Shaping a nanobody against a DUF982 protein

Our target is a DUF982 domain-containing protein from Aminobacter sp. SR38, possibly just one domain of it.

Target sequence: MDFAPPVLLKGPGFDLREIRSVADATAWLQEWPVNARSPFWYLASNALQGAVDGTMSTADAREAFEAFCKSSGLLLV

Starting nanobody: EVQLVESGGGVVQPGGSLRLSCVASRIGYRLGDVAWYRQTPGNQRDWLATILRSGITSYADSVKGRFTVSRDNAKNTVYLQMNSLRPEDTALYYCRDYNSGYWGQGTLVTVSS

Modelled complex:
């Protein structure tokens, strides 16, 4: 389940990060600090799981993940 | 200034249902991504559900399967359908619009036998 084009994020230390798939996005969320998990974190996590389960499209899961990234100030254009 | 207005609260017996609404007071203002919260006296607001402008939703575990958030973009309205209500659901319910950052004044839901 690939994102085309990749989602582009600010990494630690201002590195560019590319999130290329549902699996990549899921791994990114799993490393997010538990005490900083906002409603958007849960929205993205649930949508990505829905894509894995076949209950949500990859495009919708990407949109939900991008909403989380935008809410956290991480999203590049 | 944009104000959000919640409505649909009231008194209901356990097992009952209510439908809350969230609208913007300013004509022409479009709600963005919206979340529902609730608050009991002396406690912080608890997140319940989020709905993106696109319609994608997420729920807190405490309400999953009982509450459904939805929206009608033509009416610029977000709803919270609450089913199988319990006494512990008694609270002041707020919507928050993340486009503006504003909260509503809240609508009271009381669940009592």

The site is mostly helical, running from the target's P39 to N46 and from D60 to A67, with M56 on a loop. Numbering is sequential along each chain, with no antibody scheme. Every structure here is a prediction, and every effect on binding is computed from those structures rather than measured. Substitutions are always in the nanobody, and each variant is compared with the parent sequence, the best design up to that point.

We begin with L52F and I56T in CDR2. The starting nanobody has no reliable docked position, so we cannot say what either old residue touches. The variant scores below the parent. It also fails to settle on the target, leaving no contacts to explain the difference.

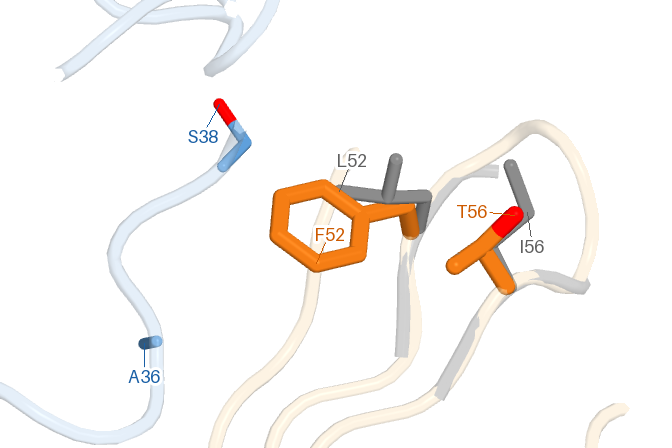
L52F and I56T near target A36 and S38, with the old binder laid onto the new pose, old side chains gray, new ones orange and target residues blue. The close-ups each come from a single predicted structure, whose polar contacts are dashed; the discussion ignores those that don't recur across predictions.

Next come T50V in CDR2 and N99E in CDR3, again with no dependable contacts to start from. The pair is predicted to stabilize the complex greatly, and becomes the parent. A defined pose appears, with V50 against the target's P39, F40 and L43, while E99 finds no consistent partner. Trading a hydroxyl for a methyl plausibly suits this hydrophobic patch, though this variant cannot separate the two substitutions.

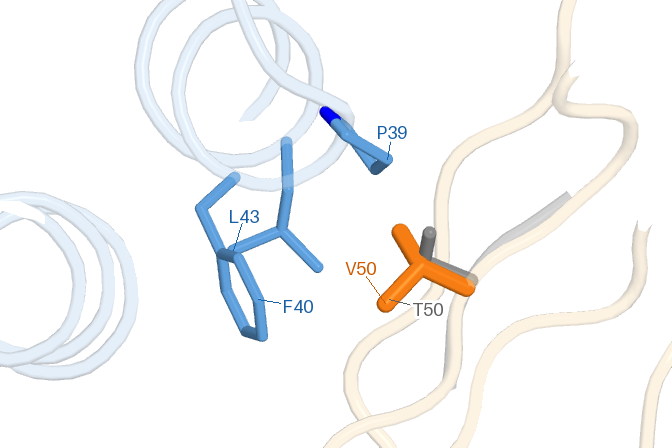
T50V beside target P39, F40 and L43.

T57Y changes a CDR2 threonine that only grazes the target's L43. This is expected to enhance affinity, and we carry it forward. The tyrosine makes just as little contact with L43, so the interface does not explain the gain.

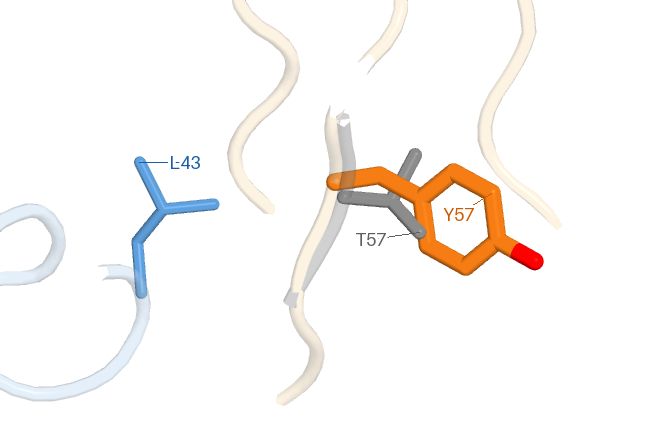
T57Y beside target L43.

Now consider S54A, at a CDR2 serine that hydrogen-bonds to the target's E63. The variant scores below the parent. Alanine hardly reaches E63, and the likely cost is the missing hydroxyl, a good donor for a carboxylate.

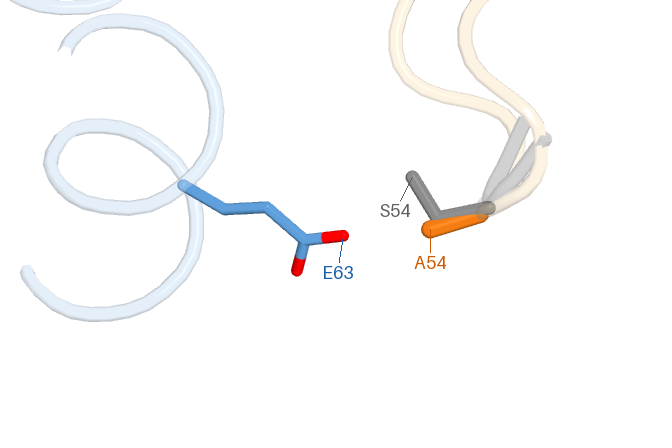
S54A beside target E63.

S54H replaces that same serine, while Y98M replaces a CDR3 tyrosine resting on the target's F40. Together they are predicted to destabilize the complex severely. H54 still hydrogen-bonds to E63 and packs against it, and M98 still meets F40. But the nanobody's V50 loses F40 and its I56 loses E63, suggesting that one or both substitutions disturb the neighbouring fit.

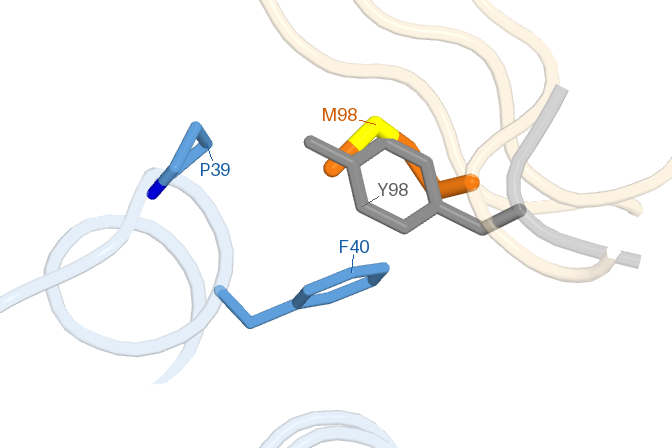
Y98M beside target P39 and F40.

Take L52Y with S58L, both in CDR2. In the parent, L52 nestles among the target's F40, L43 and A67, and S58 touches L43 and hydrogen-bonds to N46. We see a score far below the parent's. The model can no longer place the nanobody reliably. Tyrosine may be too large for the leucine's space, although the serine's hydrogen bond is removed too.

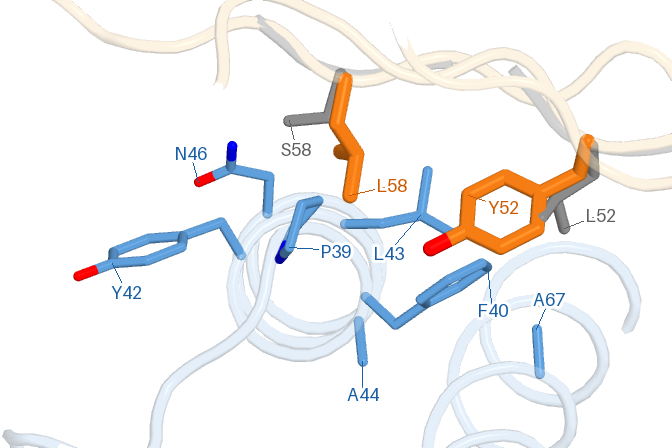
L52Y and S58L laid onto the earlier design's pose, with target F40, L43, N46 and A67 among the residues drawn.

S58F also replaces the serine that meets the target's L43 and N46, and comes with Y59N, at a tyrosine with no regular target contact. This variant is predicted to stabilize the complex and becomes our parent. F58 lies against the target's Y42, L43 and N46, while N59 stays out of contact. The ring's broader packing may outweigh the lost hydrogen bond, but a contribution from N59 remains possible.

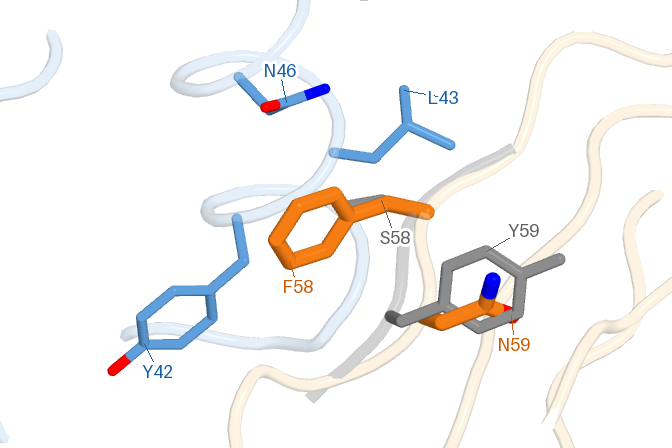
S58F and Y59N with target Y42, L43 and N46.

What happens with V50T, which returns threonine to the spot against the target's P39, F40 and L43? It is expected to reduce affinity. Threonine keeps F40 and L43 but loses P39, and the nanobody's I56 slips off L43. Since valine and threonine are nearly the same shape, this single substitution points to a preference for a nonpolar side chain.

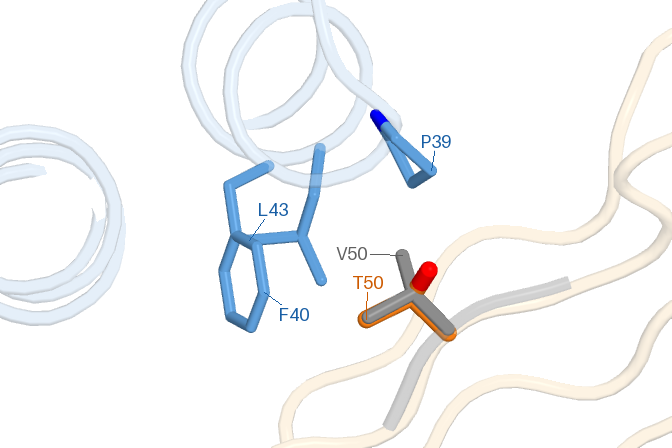
V50T beside target P39, F40 and L43.

V50S alters that valine again, alongside Y98P at the tyrosine on the target's F40. This pair scores far below the parent. S50 hydrogen-bonds to the backbone of P39 and touches P39 and F40, but both it and the nanobody's I56 lose L43. P98 meets the target's F40 and S71, the nanobody's A35 gains P39 and F40, and its Y37 gains P39. These additions apparently cannot make up for lost hydrophobic packing, and proline may also constrain CDR3.

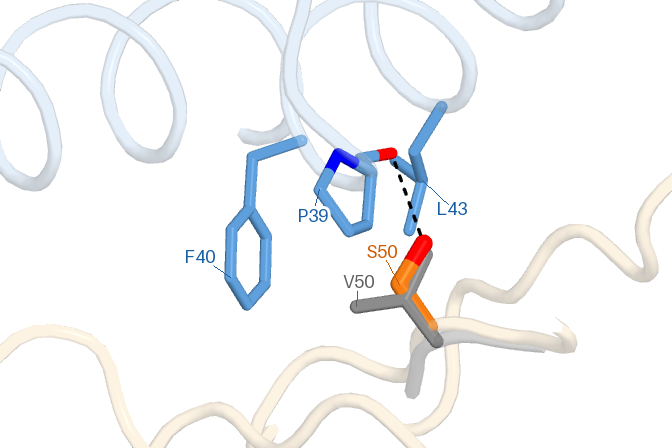
V50S beside target P39, F40 and L43.

S54G and Y98N change the residues that meet the target's E63 and F40, respectively. The prediction is a destabilized complex. Glycine only brushes E63, though the nanobody's L52 now reaches it, and N98 stays on F40. The lost hydrogen bond could account for this, as could the lost aromatic ring.

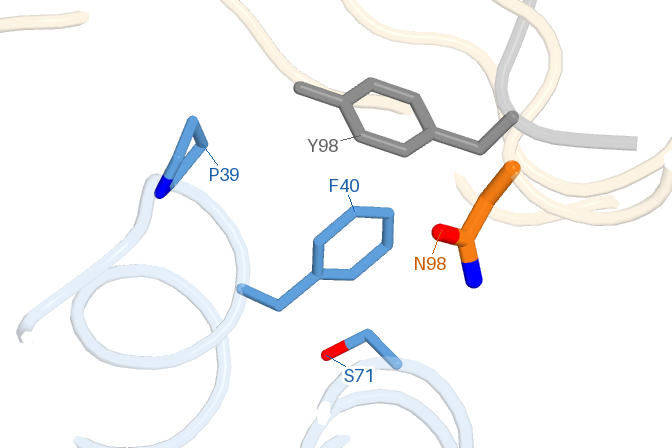
Y98N with target P39, F40 and S71.

Now we combine V50T, on the target's hydrophobic patch, with Y57F, at the tyrosine skimming L43. Affinity is expected to fall. As before, T50 loses P39 and the nanobody's I56 loses L43, while F57 remains marginal. V50T alone behaves similarly, so we learn little about the tyrosine's hydroxyl.

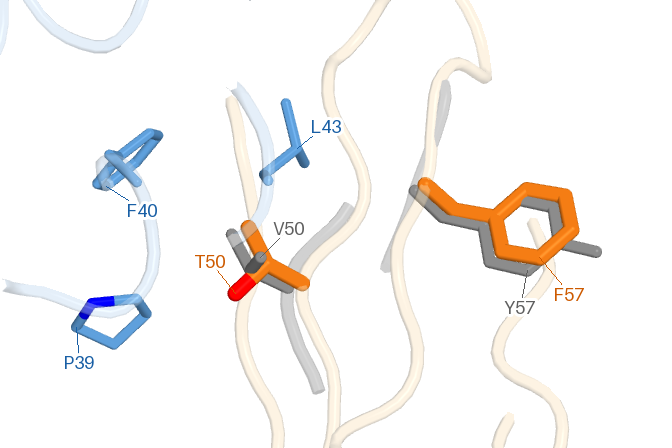
V50T and Y57F with target P39, F40 and L43.

S54T and I56S change the serine bonded to the target's E63 and a CDR2 isoleucine lying across L43, D60 and E63. The variant scores below the parent. Both new residues hydrogen-bond to E63, and T54 packs against it too, but the isoleucine's packing is gone. An extra polar bond seems a poor exchange for that coverage, though threonine could share the blame.

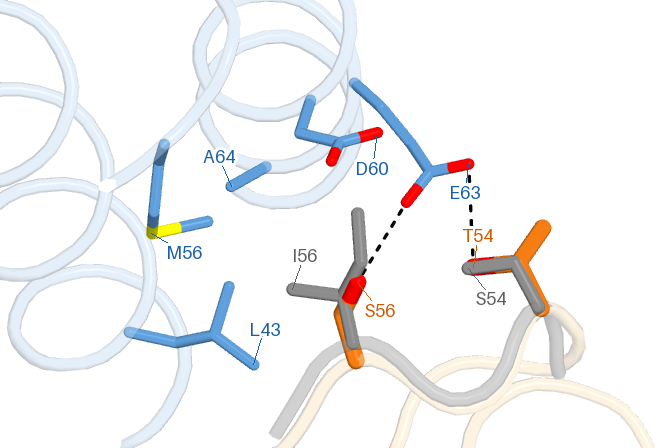
I56S and S54T with target L43, M56, D60, E63 and A64.

S54N and Y57V again involve the hydrogen bond to the target's E63 and the light touch on L43. Here the complex is predicted to be strongly destabilized. N54 scarcely contacts E63, the nanobody's I56 loses it, and V57 stays at the fringe of L43. The nanobody's E99 gains a salt bridge to the target's K70, which apparently does not offset the weaker hold on E63 or the loss of the tyrosine.

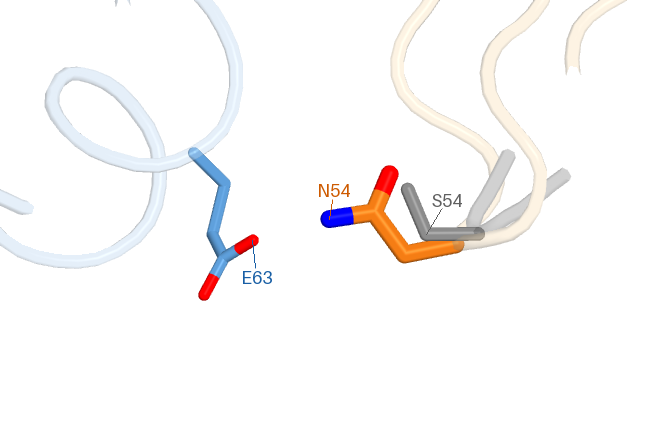
S54N beside target E63.

L52W, on its own, enlarges the leucine that sits among the target's F40, L43 and A67. This is expected to reduce affinity sharply. No trustworthy pose remains. With nothing else changed, the likely reading is that the space fits leucine but not a large ring, consistent with the earlier phenylalanine and tyrosine variants.

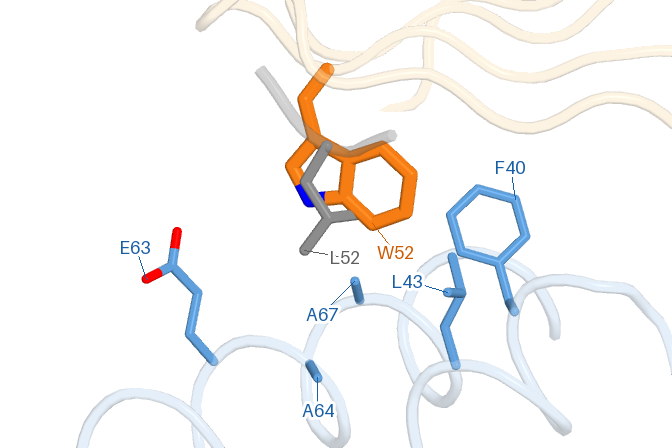
L52W with target F40, L43, E63, A64 and A67.

V50T now appears with Y57S, changing the valine on the target's P39, F40 and L43 and the tyrosine at the edge of L43. The result scores far below the parent. The contacts match those with Y57F: T50 loses P39, the nanobody's I56 loses L43, and S57 hardly touches the target. The steeper drop suggests that an aromatic residue at 57 helps, perhaps by supporting the nanobody's own structure.

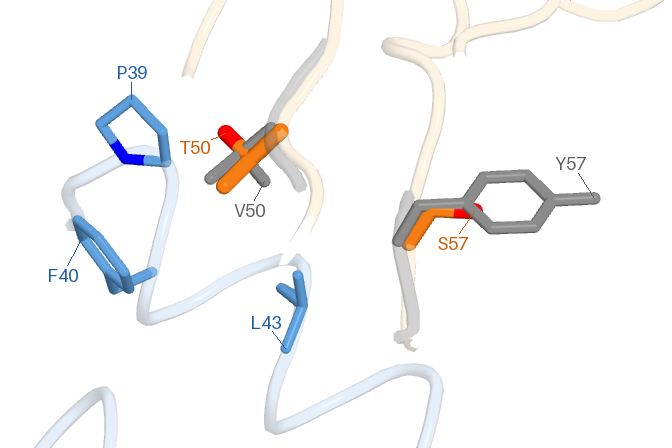
V50T and Y57S with target P39, F40 and L43.

L52F and F58I replace the leucine against the target's F40, L43 and A67 and the phenylalanine against Y42, L43 and N46. A large destabilization of the complex is predicted. The docking becomes uncertain, as in every variant with a ring at 52. Crowding there is a plausible cause, but we cannot separate it from losing the ring at 58.

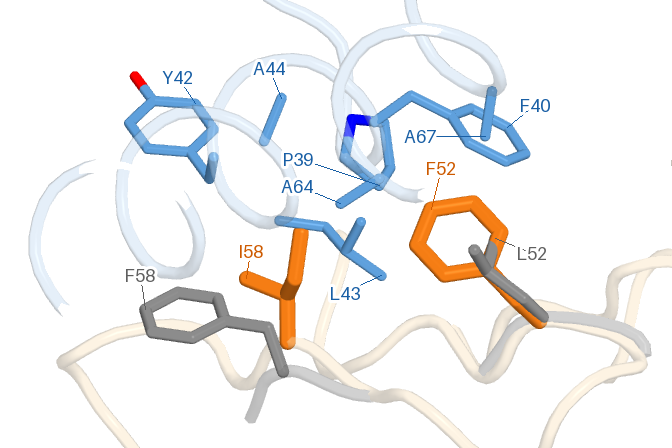
L52F and F58I laid onto the earlier design's pose, with target F40, Y42, L43 and A67 among the residues drawn.

D33Y in CDR1 and Y98F in CDR3 change residues that both lean on the target's F40. This variant is expected to reduce affinity. Both rings keep F40, with Y33 adding the target's A67 and F98 its S71. The nanobody's L52 also reaches E63, and its E99 forms a salt bridge with K70. These added contacts leave the decline unexplained.

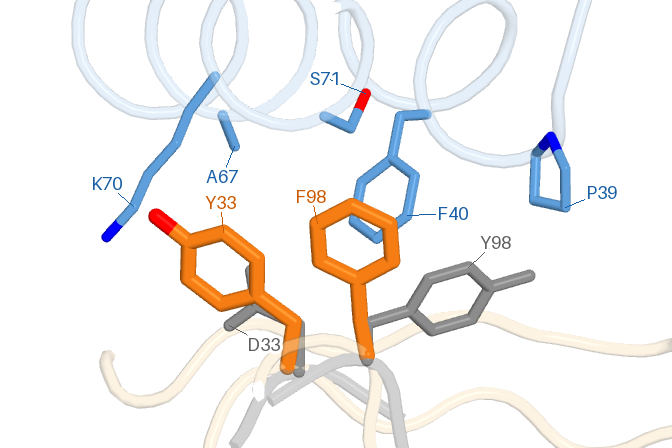
D33Y and Y98F with target P39, F40, A67, K70 and S71.

The best design overall therefore carries T50V, N99E, T57Y, S58F and Y59N. It scores far above the starting nanobody, and its interface is predicted with confidence.

Final nanobody: EVQLVESGGGVVQPGGSLRLSCVASRIGYRLGDVAWYRQTPGNQRDWLAVILRSGIYFNADSVKGRFTVSRDNAKNTVYLQMNSLRPEDTALYYCRDYESGYWGQGTLVTVSS

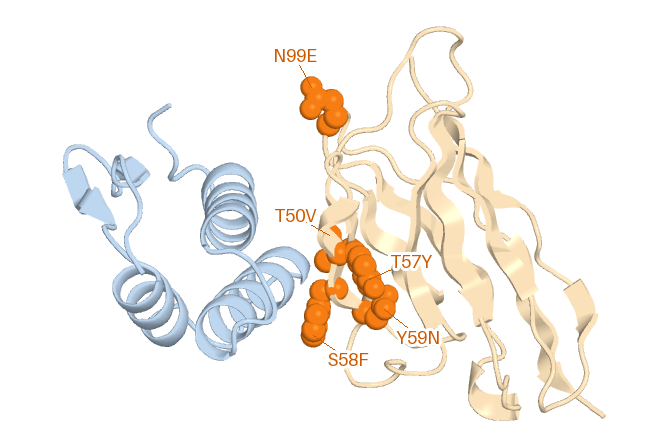
The whole final complex, with the target pale blue, the nanobody pale orange and side chains that differ from the start as orange spheres.

So what does this target want? The predictions favor a closely fitted hydrophobic surface, supplied mostly by CDR2, over the target's P39, F40, Y42 and L43. On the nanobody, that means nonpolar valine at 50, leucine at 52 and, with less direct evidence, isoleucine at 56 and phenylalanine at 58. Framework W47 covers the target's P39 and Y42, though it is never varied, and the nanobody's D33 and Y98 flank F40. At 54 the predictions favor serine, a small hydrogen-bond donor for the target's E63, and at 57 an aromatic residue, despite its slight contact.

They disfavor polar side chains at the nanobody's position 50, aromatic rings at 52, and loss of the hydroxyl at 54. They also caution against trusting added contacts, since several variants gain a hydrogen bond or salt bridge and still score below the parent.